# A nanobody against a Bacillales monooxygenase

An arginine projects from a helix of the target, a monooxygenase from Bacillales, beside a strand that carries further arginines. Around them lie lysines, glutamates and a patch of leucine and valine, so the site mixes charged and nonpolar surfaces.

Target sequence, possibly one domain of the protein: MSAITINAILTAKPGKEDLLLKELQAVLEPSRAEAGCVQYVLHESMEKQGVFVFYEIWKDEEALKAHVEADHYKNYREKTADLVAERQVFRLRQI

Starting nanobody: QVQLVESGGGSVQAGGSLRLSCAASGNISSIKTMGWFRQGPGKEREGVASISLSSSSTYYTDSVKGRFTISQDNAKNTIYLQMNSLKPEDTAMYFCAGTKLKDPLAFLPIDMQYWGRGTQVTVSS

Predicted structure:
């Protein structure tokens, strides 16, 4: 079993930056409370307003699958659907 | 324009098996993930299984693990759902879906951009 790193990059629609940030912050504590969560951190871009990055580390594949199916994850995705102009996710292994 | 056409639904007794097929056509070259979703009576649509078309990596909801298998035939632009050991709670309208999103974790209905019309699966006790 090996840890999986996730980078999730979200760009807010113009005028939706603060609303998006609020929803991204709200998902932090429930995600960190998951048994398989090693790290769950939100960053904002220093150069581009409204660009945010989740940096996540999960114990293994099963932990990541549990996160994707969790109610708090589904709620965050639903509430941010109309706030996000672009979403890009990388599933990463440390080299 | 993307078109997804499901087939293989029907009625079966508990313990039985069905195989669903979903053929994709149209402007499909950039679809990254396809999957099966279901909606039971009075319930919201939920992900059942998904497959990354490039890596063949799969996800399954817990209630179907060990019983259902998603697979693909890239030559036919088709995915399948083999459903074994069916239970009455598997009764639902089953939908094929696909997405062009660059998200290797795509599995939720909100991840999907294209939907089939659905095929009914009914499992009697």
């Amino acid at each position: 079993m090996s840890a999986i790193t996730i980078n999730a990059i979200l760009t807010a629609k113009p005028g939706k930056e603060d609303l998006l940030l609020k929803e991204l912050q709200a998902v932090l504590e429930p995600s960190r409370a998951e048994a398989g969560c090693v790290q769950y951190v939100l960053h904002e871009s220093m150069e581009k307003q409204g660009v945010f990055v989740f940096y996540e580390i999960w114990k293994d594949e099963e932990a990541l699958k549990a996160h994707v199916e969790a109610d708090h994850y589904k709620n965050y995705r639903e509430k941010t659907a109309d706030l996000v102009a672009e979403r890009q996710v990388f599933r990463l292994r440390q080299i | 324009q993307v078109q997804l056409v499901e087939s293989g639904g029907g009625s079966v007794q508990a313990g039985g098996s069905l195989r669903l097929s979903c053929a994709a056509s149209g402007n499909i070259s950039s679809i990254k993930t396809m999957g099966w979703f279901r909606q039971g009576p009075g319930k919201e649509r939920e992900g059942v299984a998904s497959i990354s078309l490039s890596s063949s990596s799969t996800y399954y909801t817990d209630s179907v693990k060990g019983r259902f298998t998603i697979s693909q035939d890239n030559a036919k632009n088709t995915i399948y759902l083999q459903m074994n050991s069916l239970k009455p709670e598997d009764t639902a309208m089953y939908f094929c879906a696909g997405t062009k999103l660059k998200d290797p974790l795509a599995f939720l209905p909100i991840d999907m951009q294209y939907w089939g019309r659905g095929t009914q699966v009914t499992v009697s006790s």

All structures and binding effects described here come from computation, not measurement. Residues are numbered sequentially along each chain, without an antibody numbering scheme.

The nanobody reaches the site mainly through its third binding loop, CDR3, with help from CDR2. Every mutation is in the nanobody, and each candidate is compared with the baseline, the best design so far.

## p.Lys102Thr/p.Pro104Ile

With p.Lys102Thr/p.Pro104Ile, predicted binding drops. In the baseline CDR3, Lys102 makes a backbone hydrogen bond with target Val89, and Pro104 rests against target Val89 and Arg91. The candidate cannot be placed reliably on the target. Proline restricts the backbone, so its loss may loosen the loop. The starting design stays the baseline.

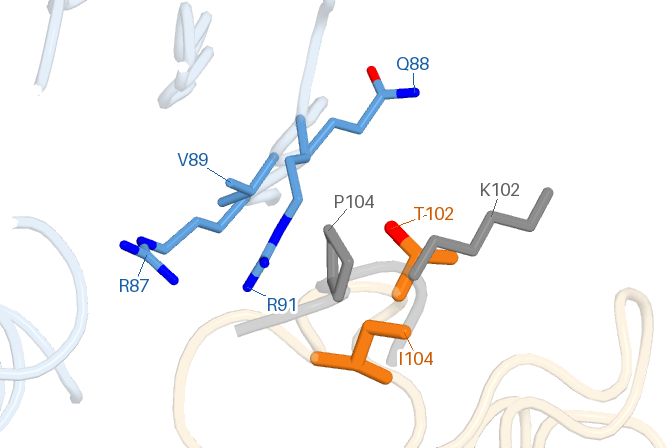
p.Lys102Thr/p.Pro104Ile near target Arg87, Val89 and Arg91, with old side chains gray, new ones orange and target residues blue. Throughout, dashed lines are the polar contacts of just the one model drawn; some don't hold up in repeat predictions, and the text doesn't count them.

## p.Tyr59Leu/p.Pro104Val/p.Phe107Ile/p.Ile110Asp

With p.Tyr59Leu/p.Pro104Val/p.Phe107Ile/p.Ile110Asp installed, the nanobody is expected to be a far inferior binder. Tyr59, in CDR2, lies against target Lys65 and hydrogen-bonds to target Arg91, a bond leucine's side chain cannot make. Aspartate also puts a charge where Ile110 meets target Arg77 and Ala81. No dependable binding geometry emerges, and the set is discarded.

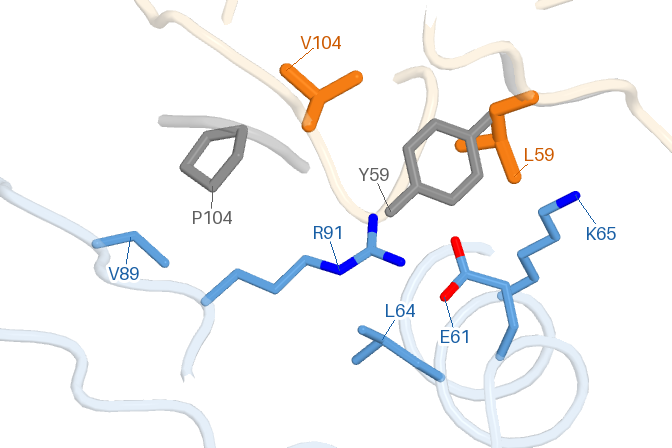
p.Tyr59Leu and p.Pro104Val, overlaid on the baseline pose, near target Lys65, Val89 and Arg91.

## p.Tyr59Ser/p.Asp103Asn/p.Phe107Pro/p.Asp111Gly

For p.Tyr59Ser/p.Asp103Asn/p.Phe107Pro/p.Asp111Gly, the computed outcome is strongly negative for binding. In the baseline CDR3, Asp103 forms a salt bridge with target Arg87, and Asp111 with target Arg77. Asparagine and glycine remove those negative charges, a plausible cost on an arginine-rich surface. The candidate's placement is uncertain, and the baseline stands.

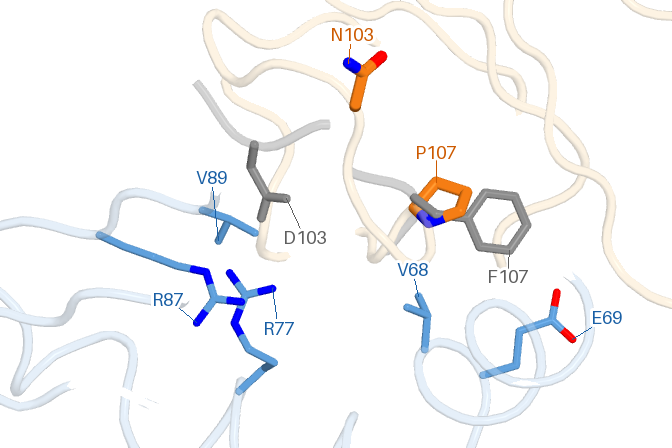
p.Asp103Asn and p.Phe107Pro, superposed on the baseline pose, near target Val68, Glu69 and Arg87.

## p.Asp103Leu/p.Leu105Gln/p.Phe107Trp/p.Ile110Val

The p.Asp103Leu/p.Leu105Gln/p.Phe107Trp/p.Ile110Val variant is predicted to reduce affinity sharply. Binder Leu105 sits among target Leu64, Val68 and Val89, where glutamine would bring a polar amide into nonpolar surroundings. Leucine at 103, meanwhile, cannot pair with target Arg87. Either mismatch could contribute, but the complex is too uncertain to tell, and nothing is kept.

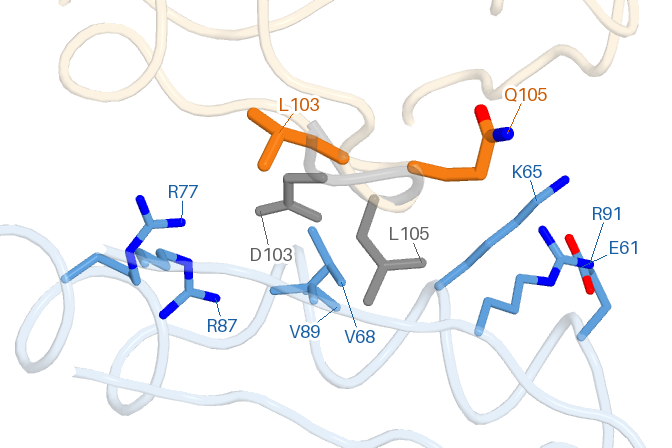
p.Leu105Gln and p.Asp103Leu, laid onto the baseline pose, near target Val68, Arg87 and Val89.

## p.Tyr59Phe/p.Leu108Tyr/p.Ile110Leu/p.Asp111Gln

With p.Tyr59Phe/p.Leu108Tyr/p.Ile110Leu/p.Asp111Gln, modelled binding falls steeply. Phenylalanine lacks the hydroxyl of binder Tyr59, and glutamine lacks the charge that Asp111 offers target Arg77. Tyrosine adds bulk where Leu108 fits against target Tyr73, Lys74 and Arg77. These costs remain inferences, since the candidate finds no trustworthy position. It is set aside.

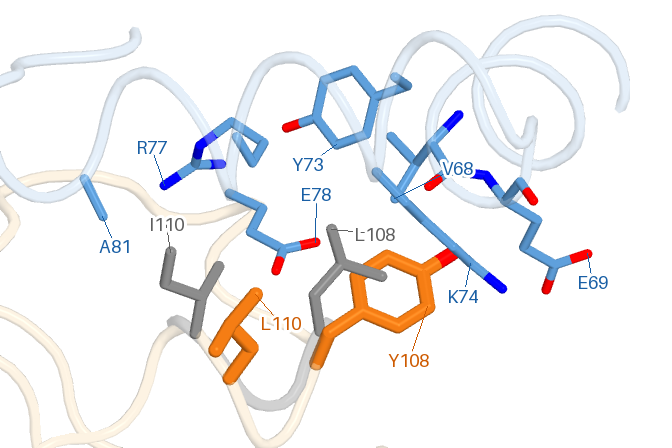
p.Leu108Tyr and p.Ile110Leu near target Tyr73, Lys74, Arg77 and Ala81.

## p.Thr58Ser/p.Pro104Thr/p.Leu108Glu/p.Asp111Tyr

Carrying p.Thr58Ser/p.Pro104Thr/p.Leu108Glu/p.Asp111Tyr, the nanobody is predicted to be an inferior binder. Binder Thr58 only grazes target Lys65, so the CDR3 mutations seem likelier causes. Glutamate at 108 might complement target Lys74 and Arg77, but it sacrifices a nonpolar surface, while the proline and the acid at 111 also go. The docking is unresolved, and the baseline is unchanged.

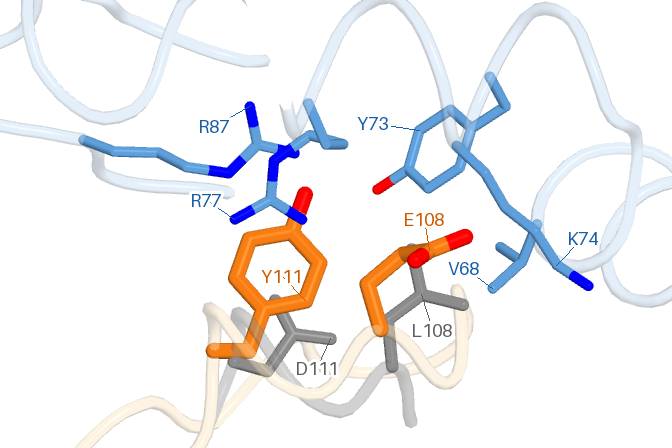
p.Leu108Glu and p.Asp111Tyr, overlaid on the baseline pose, near target Tyr73, Lys74 and Arg77.

## p.Ser57Tyr/p.Tyr59Lys/p.Pro104Val/p.Leu108Ile

The computed effect of p.Ser57Tyr/p.Tyr59Lys/p.Pro104Val/p.Leu108Ile on binding is negative. Binder Ser57 just brushes target Arg91, and tyrosine would need much more room. Lysine at 59 brings positive charge toward target Lys65 and Arg91, while valine gives up proline's constraint on CDR3. No reliable complex is available to test these explanations, and the candidate is dropped.

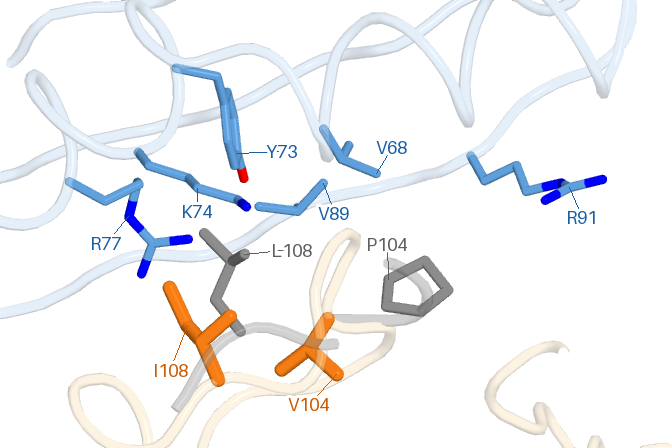
p.Leu108Ile and p.Pro104Val near target Tyr73, Arg77, Val89 and Arg91.

## p.Tyr59Asp/p.Pro104Ile/p.Leu105Phe/p.Leu108Gly

The p.Tyr59Asp/p.Pro104Ile/p.Leu105Phe/p.Leu108Gly variant is affinity-reducing in the model. Glycine removes the side chain that binder Leu108 lays along the target helix, and phenylalanine puts a rigid ring at the patch around target Leu64. Aspartate at 59 suits its basic neighbours in charge but has little of tyrosine's reach. The binding mode is unclear, and the starting design remains the baseline.

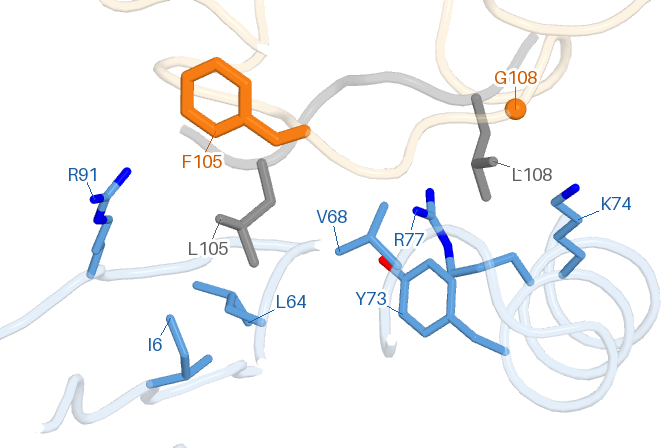
p.Leu105Phe and p.Leu108Gly, superposed on the baseline pose, near target Leu64, Val68, Tyr73 and Arg77.

## p.Leu105Met/p.Ile110Ser

With p.Leu105Met/p.Ile110Ser, predicted binding rises. Binder Met105 keeps target Leu64 and reaches Arg91 in place of Val68 and Val89. Ser110 meets target Glu78, whereas isoleucine met Arg77 and Ala81.

The wider interface shifts too. Binder Asp62 gains a salt bridge with target Lys65, and binder Leu101 settles against target Arg87. Binder Tyr59 loses target Lys65 and Arg91, and binder Pro104 loses target Val89. A flexible methionine and a small serine may let the nanobody reseat, though their contributions cannot be separated. Both enter the baseline.

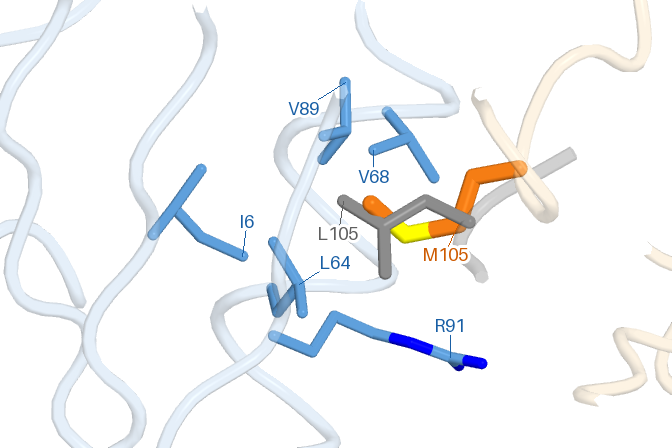
p.Leu105Met among target Ile6, Leu64, Val68, Val89 and Arg91.

## p.Lys100Ile/p.Lys102Arg

With p.Lys100Ile/p.Lys102Arg installed, the nanobody is expected to be a roughly equivalent binder. Position 100 makes no lasting target contact with either residue. Like lysine, binder Arg102 hydrogen-bonds backbone to backbone with target Arg87 and Val89 and leans on Gln88. Such bonds do not use the side chain, which may explain the tolerance. The pair is not adopted.

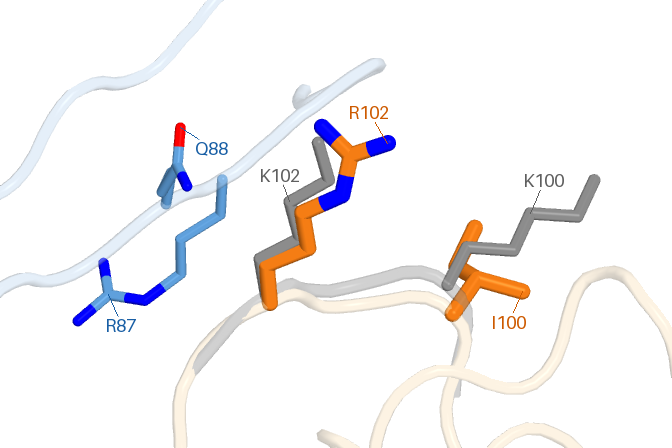
p.Lys102Arg and p.Lys100Ile near target Arg87 and Gln88.

## p.Phe107Leu

For p.Phe107Leu, the computed outcome is strongly positive for binding. Binder Phe107 touched target Val68 and Glu69 in the starting design, but has no persistent contact in the present baseline, and neither does leucine. Binder Ser110 even loses target Glu78. The contacts do not explain the gain, although a smaller side chain might ease the loop's conformation. Leu107 joins the baseline.

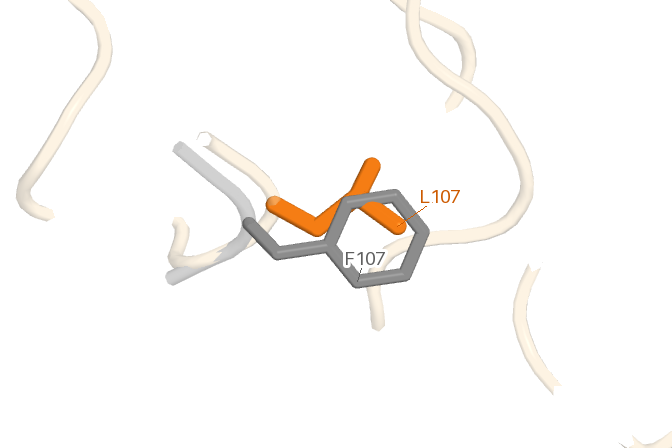
p.Phe107Leu, with no target residue close enough to draw.

## p.Tyr59Lys/p.Leu101Pro/p.Lys102Glu/p.Met105Trp

The p.Tyr59Lys/p.Leu101Pro/p.Lys102Glu/p.Met105Trp variant is predicted to cut affinity greatly. Binder Tyr59 now rests on target Val68, a poor partner for lysine's charge. Proline at 101 could distort the neighbouring backbone that pairs with the target strand, and tryptophan may crowd the space by target Leu64 and Arg91. No credible pose results, so the baseline holds.

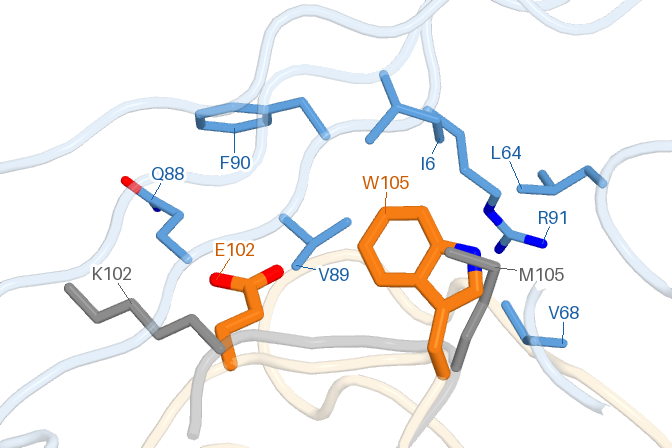
p.Met105Trp and p.Lys102Glu, laid onto the baseline pose, near target Leu64, Gln88 and Arg91.

## p.Thr58Ile/p.Tyr59Pro/p.Asp103Thr/p.Asp111Ser

With p.Thr58Ile/p.Tyr59Pro/p.Asp103Thr/p.Asp111Ser, modelled binding drops heavily. In this baseline, binder Asp103 bridges target Arg77 and Arg87, and Asp111 also pairs with Arg77. Neutral hydroxyls cannot replace those charges. Proline at 59 may also disturb the backbone hydrogen bond from binder Thr58 to target Arg91. The candidate has no well-defined placement and goes no further.

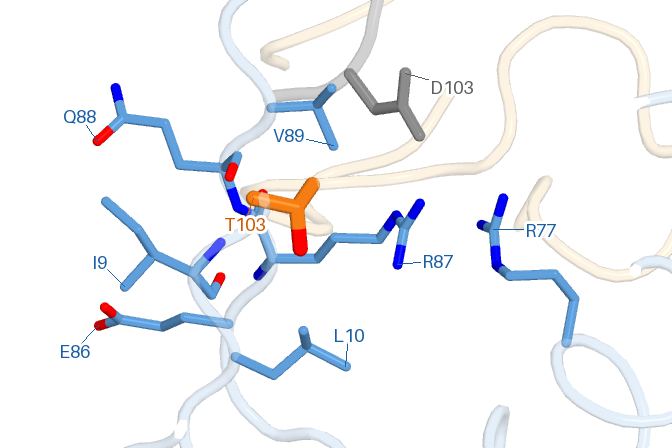
p.Asp103Thr, overlaid on the baseline pose, near target Arg77, Arg87 and Val89.

## p.Ser56Gly/p.Leu101Tyr/p.Lys102Leu/p.Gln113Lys

Bearing p.Ser56Gly/p.Leu101Tyr/p.Lys102Leu/p.Gln113Lys, the nanobody is expected to be a much poorer binder. Positions 56 and 113 have no stable target contact before or after. Binder Tyr101 retains target Arg87, and Leu102 keeps the strand pairing while adding target Phe90. However, binder Thr58 and Tyr60 lose their backbone hydrogen bonds to target Arg91 and Lys65, respectively. Weaker anchoring around CDR2 may outweigh the added contact, and the set is rejected.

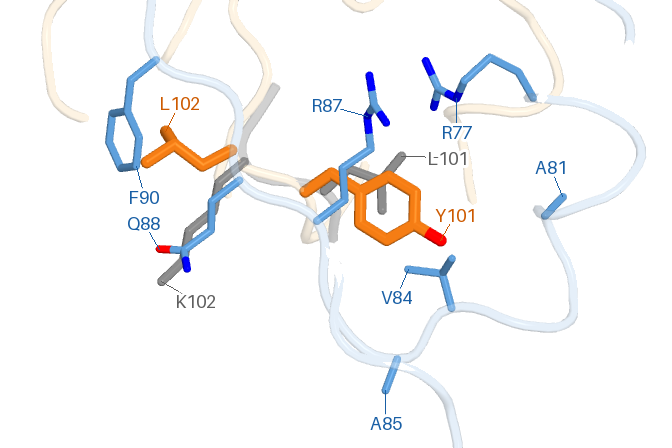
p.Lys102Leu and p.Leu101Tyr near target Val84, Arg87, Gln88 and Phe90.

## p.Leu101Tyr

Taken alone, p.Leu101Tyr is computed to be negative for binding. The ring extends beyond target Arg87 to Val84 and Glu86, and binder Pro104, Leu108 and Ser110 gain target Val89, Tyr73 and Arg77, respectively. Yet binder Ser57 and Thr58 lose their hydrogen bonds to target Arg91. In this background, closer CDR3 packing appears to come at the expense of CDR2. The baseline keeps leucine.

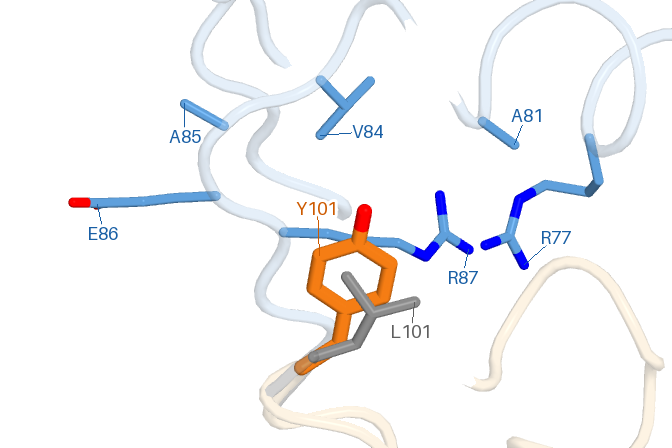
p.Leu101Tyr near target Val84, Glu86 and Arg87.

## p.Ser57Val/p.Leu101Glu/p.Asp103Glu/p.Ser110Gly

The p.Ser57Val/p.Leu101Glu/p.Asp103Glu/p.Ser110Gly variant is modelled as strongly affinity-reducing. Valine lacks the hydroxyl that binder Ser57 can offer target Arg91. Glutamate at 103 keeps the charge but lengthens the side chain, possibly misaligning it with target Arg77 and Arg87. The extra acid at 101 does not rescue the candidate, whose position stays uncertain. None of it carries forward.

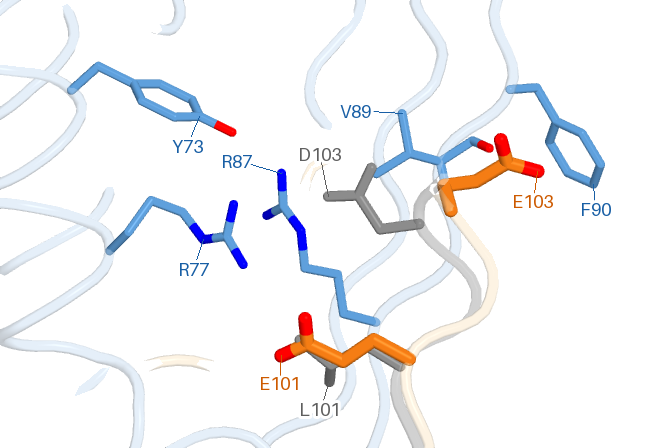
p.Asp103Glu and p.Leu101Glu, superposed on the baseline pose, near target Arg77, Arg87 and Val89.

## p.Met105Asp/p.Leu108Gln/p.Ser110Trp/p.Asp111Tyr

With p.Met105Asp/p.Leu108Gln/p.Ser110Trp/p.Asp111Tyr, predicted binding declines severely. Polar groups replace binder Met105, by target Leu64, and binder Leu108, by target Lys74 and Arg77. Tryptophan adds bulk where serine only skims target Glu78 and Ala81, and tyrosine removes the charge at 111. No convincing complex is obtained to apportion these costs, and the baseline is retained.

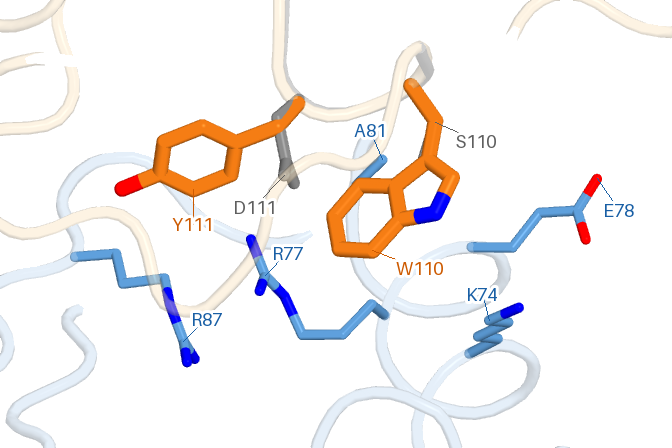
p.Ser110Trp and p.Asp111Tyr, laid onto the baseline pose, near target Arg77, Glu78 and Ala81.

## p.Ser52Leu/p.Lys100Ile/p.Leu101Tyr/p.Lys102Arg

With p.Ser52Leu/p.Lys100Ile/p.Leu101Tyr/p.Lys102Arg installed, the nanobody is predicted to be a superior binder. Position 52 stays clear of the target, and Ile100 lightly touches target Ala85. Binder Tyr101 covers target Val84 and Arg87, Arg102 preserves the strand pairing, and Ser110 regains target Glu78.

This time the CDR2 hydrogen bonds to target Arg91 survive, suggesting that tyrosine's value depends on its context. Tyr101 alone was unfavorable, the 100/102 pair was neutral in an earlier baseline, and Leu52 is never tried separately, so the credit belongs to the combination. It becomes the baseline.

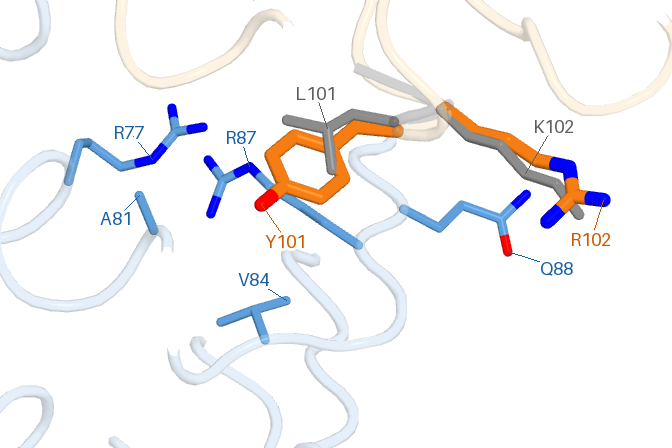
p.Lys102Arg and p.Leu101Tyr near target Val84, Arg87 and Gln88.

## The resulting design

The best design overall carries p.Ser52Leu/p.Lys100Ile/p.Leu101Tyr/p.Lys102Arg/p.Leu105Met/p.Phe107Leu/p.Ile110Ser. It is predicted to bind far better than the starting nanobody, and its interface is modelled with confidence.

Final sequence: QVQLVESGGGSVQAGGSLRLSCAASGNISSIKTMGWFRQGPGKEREGVASILLSSSSTYYTDSVKGRFTISQDNAKNTIYLQMNSLKPEDTAMYFCAGTIYRDPMALLPSDMQYWGRGTQVTVSS

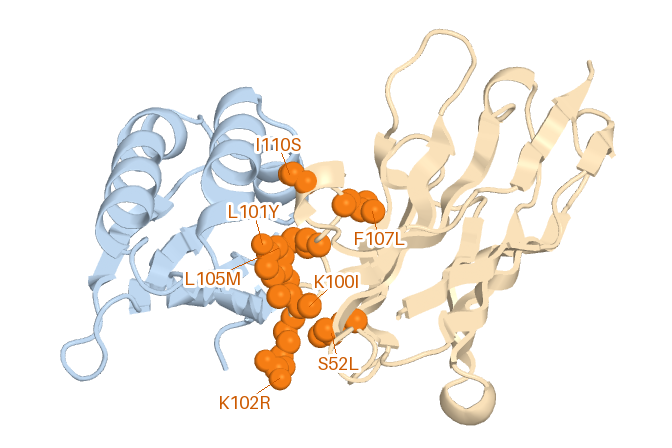
The final complex, with the target pale blue, the nanobody pale orange and side chains that differ from the start as orange spheres.

## What this target wants from a binder

The predictions favor aspartates at binder 103 and 111, facing target Arg77 and Arg87, beside a backbone at 102 that pairs with the target strand. They favor proline at 104 against target Arg91, a flexible nonpolar methionine at 105 by target Leu64, and leucine at 108 along target Lys74 and Arg77. Leucine is preferred to phenylalanine at 107, despite making no steady contact. A small serine suits 110, while tyrosine at 101 is favored only in combination.

Outside CDR3, the favored designs keep binder Ser57 and Thr58 hydrogen-bonded to target Arg91, binder Tyr59 against target Val68, and binder Tyr60 and Asp62 engaged with target Lys65.

The predictions discourage replacing the CDR3 aspartates, Pro104, Leu108 or Tyr59, and placing polar or aromatic residues at 105, although that evidence comes entirely from combined mutations. They also discourage extra CDR3 packing when it costs the CDR2 hydrogen bonds to target Arg91.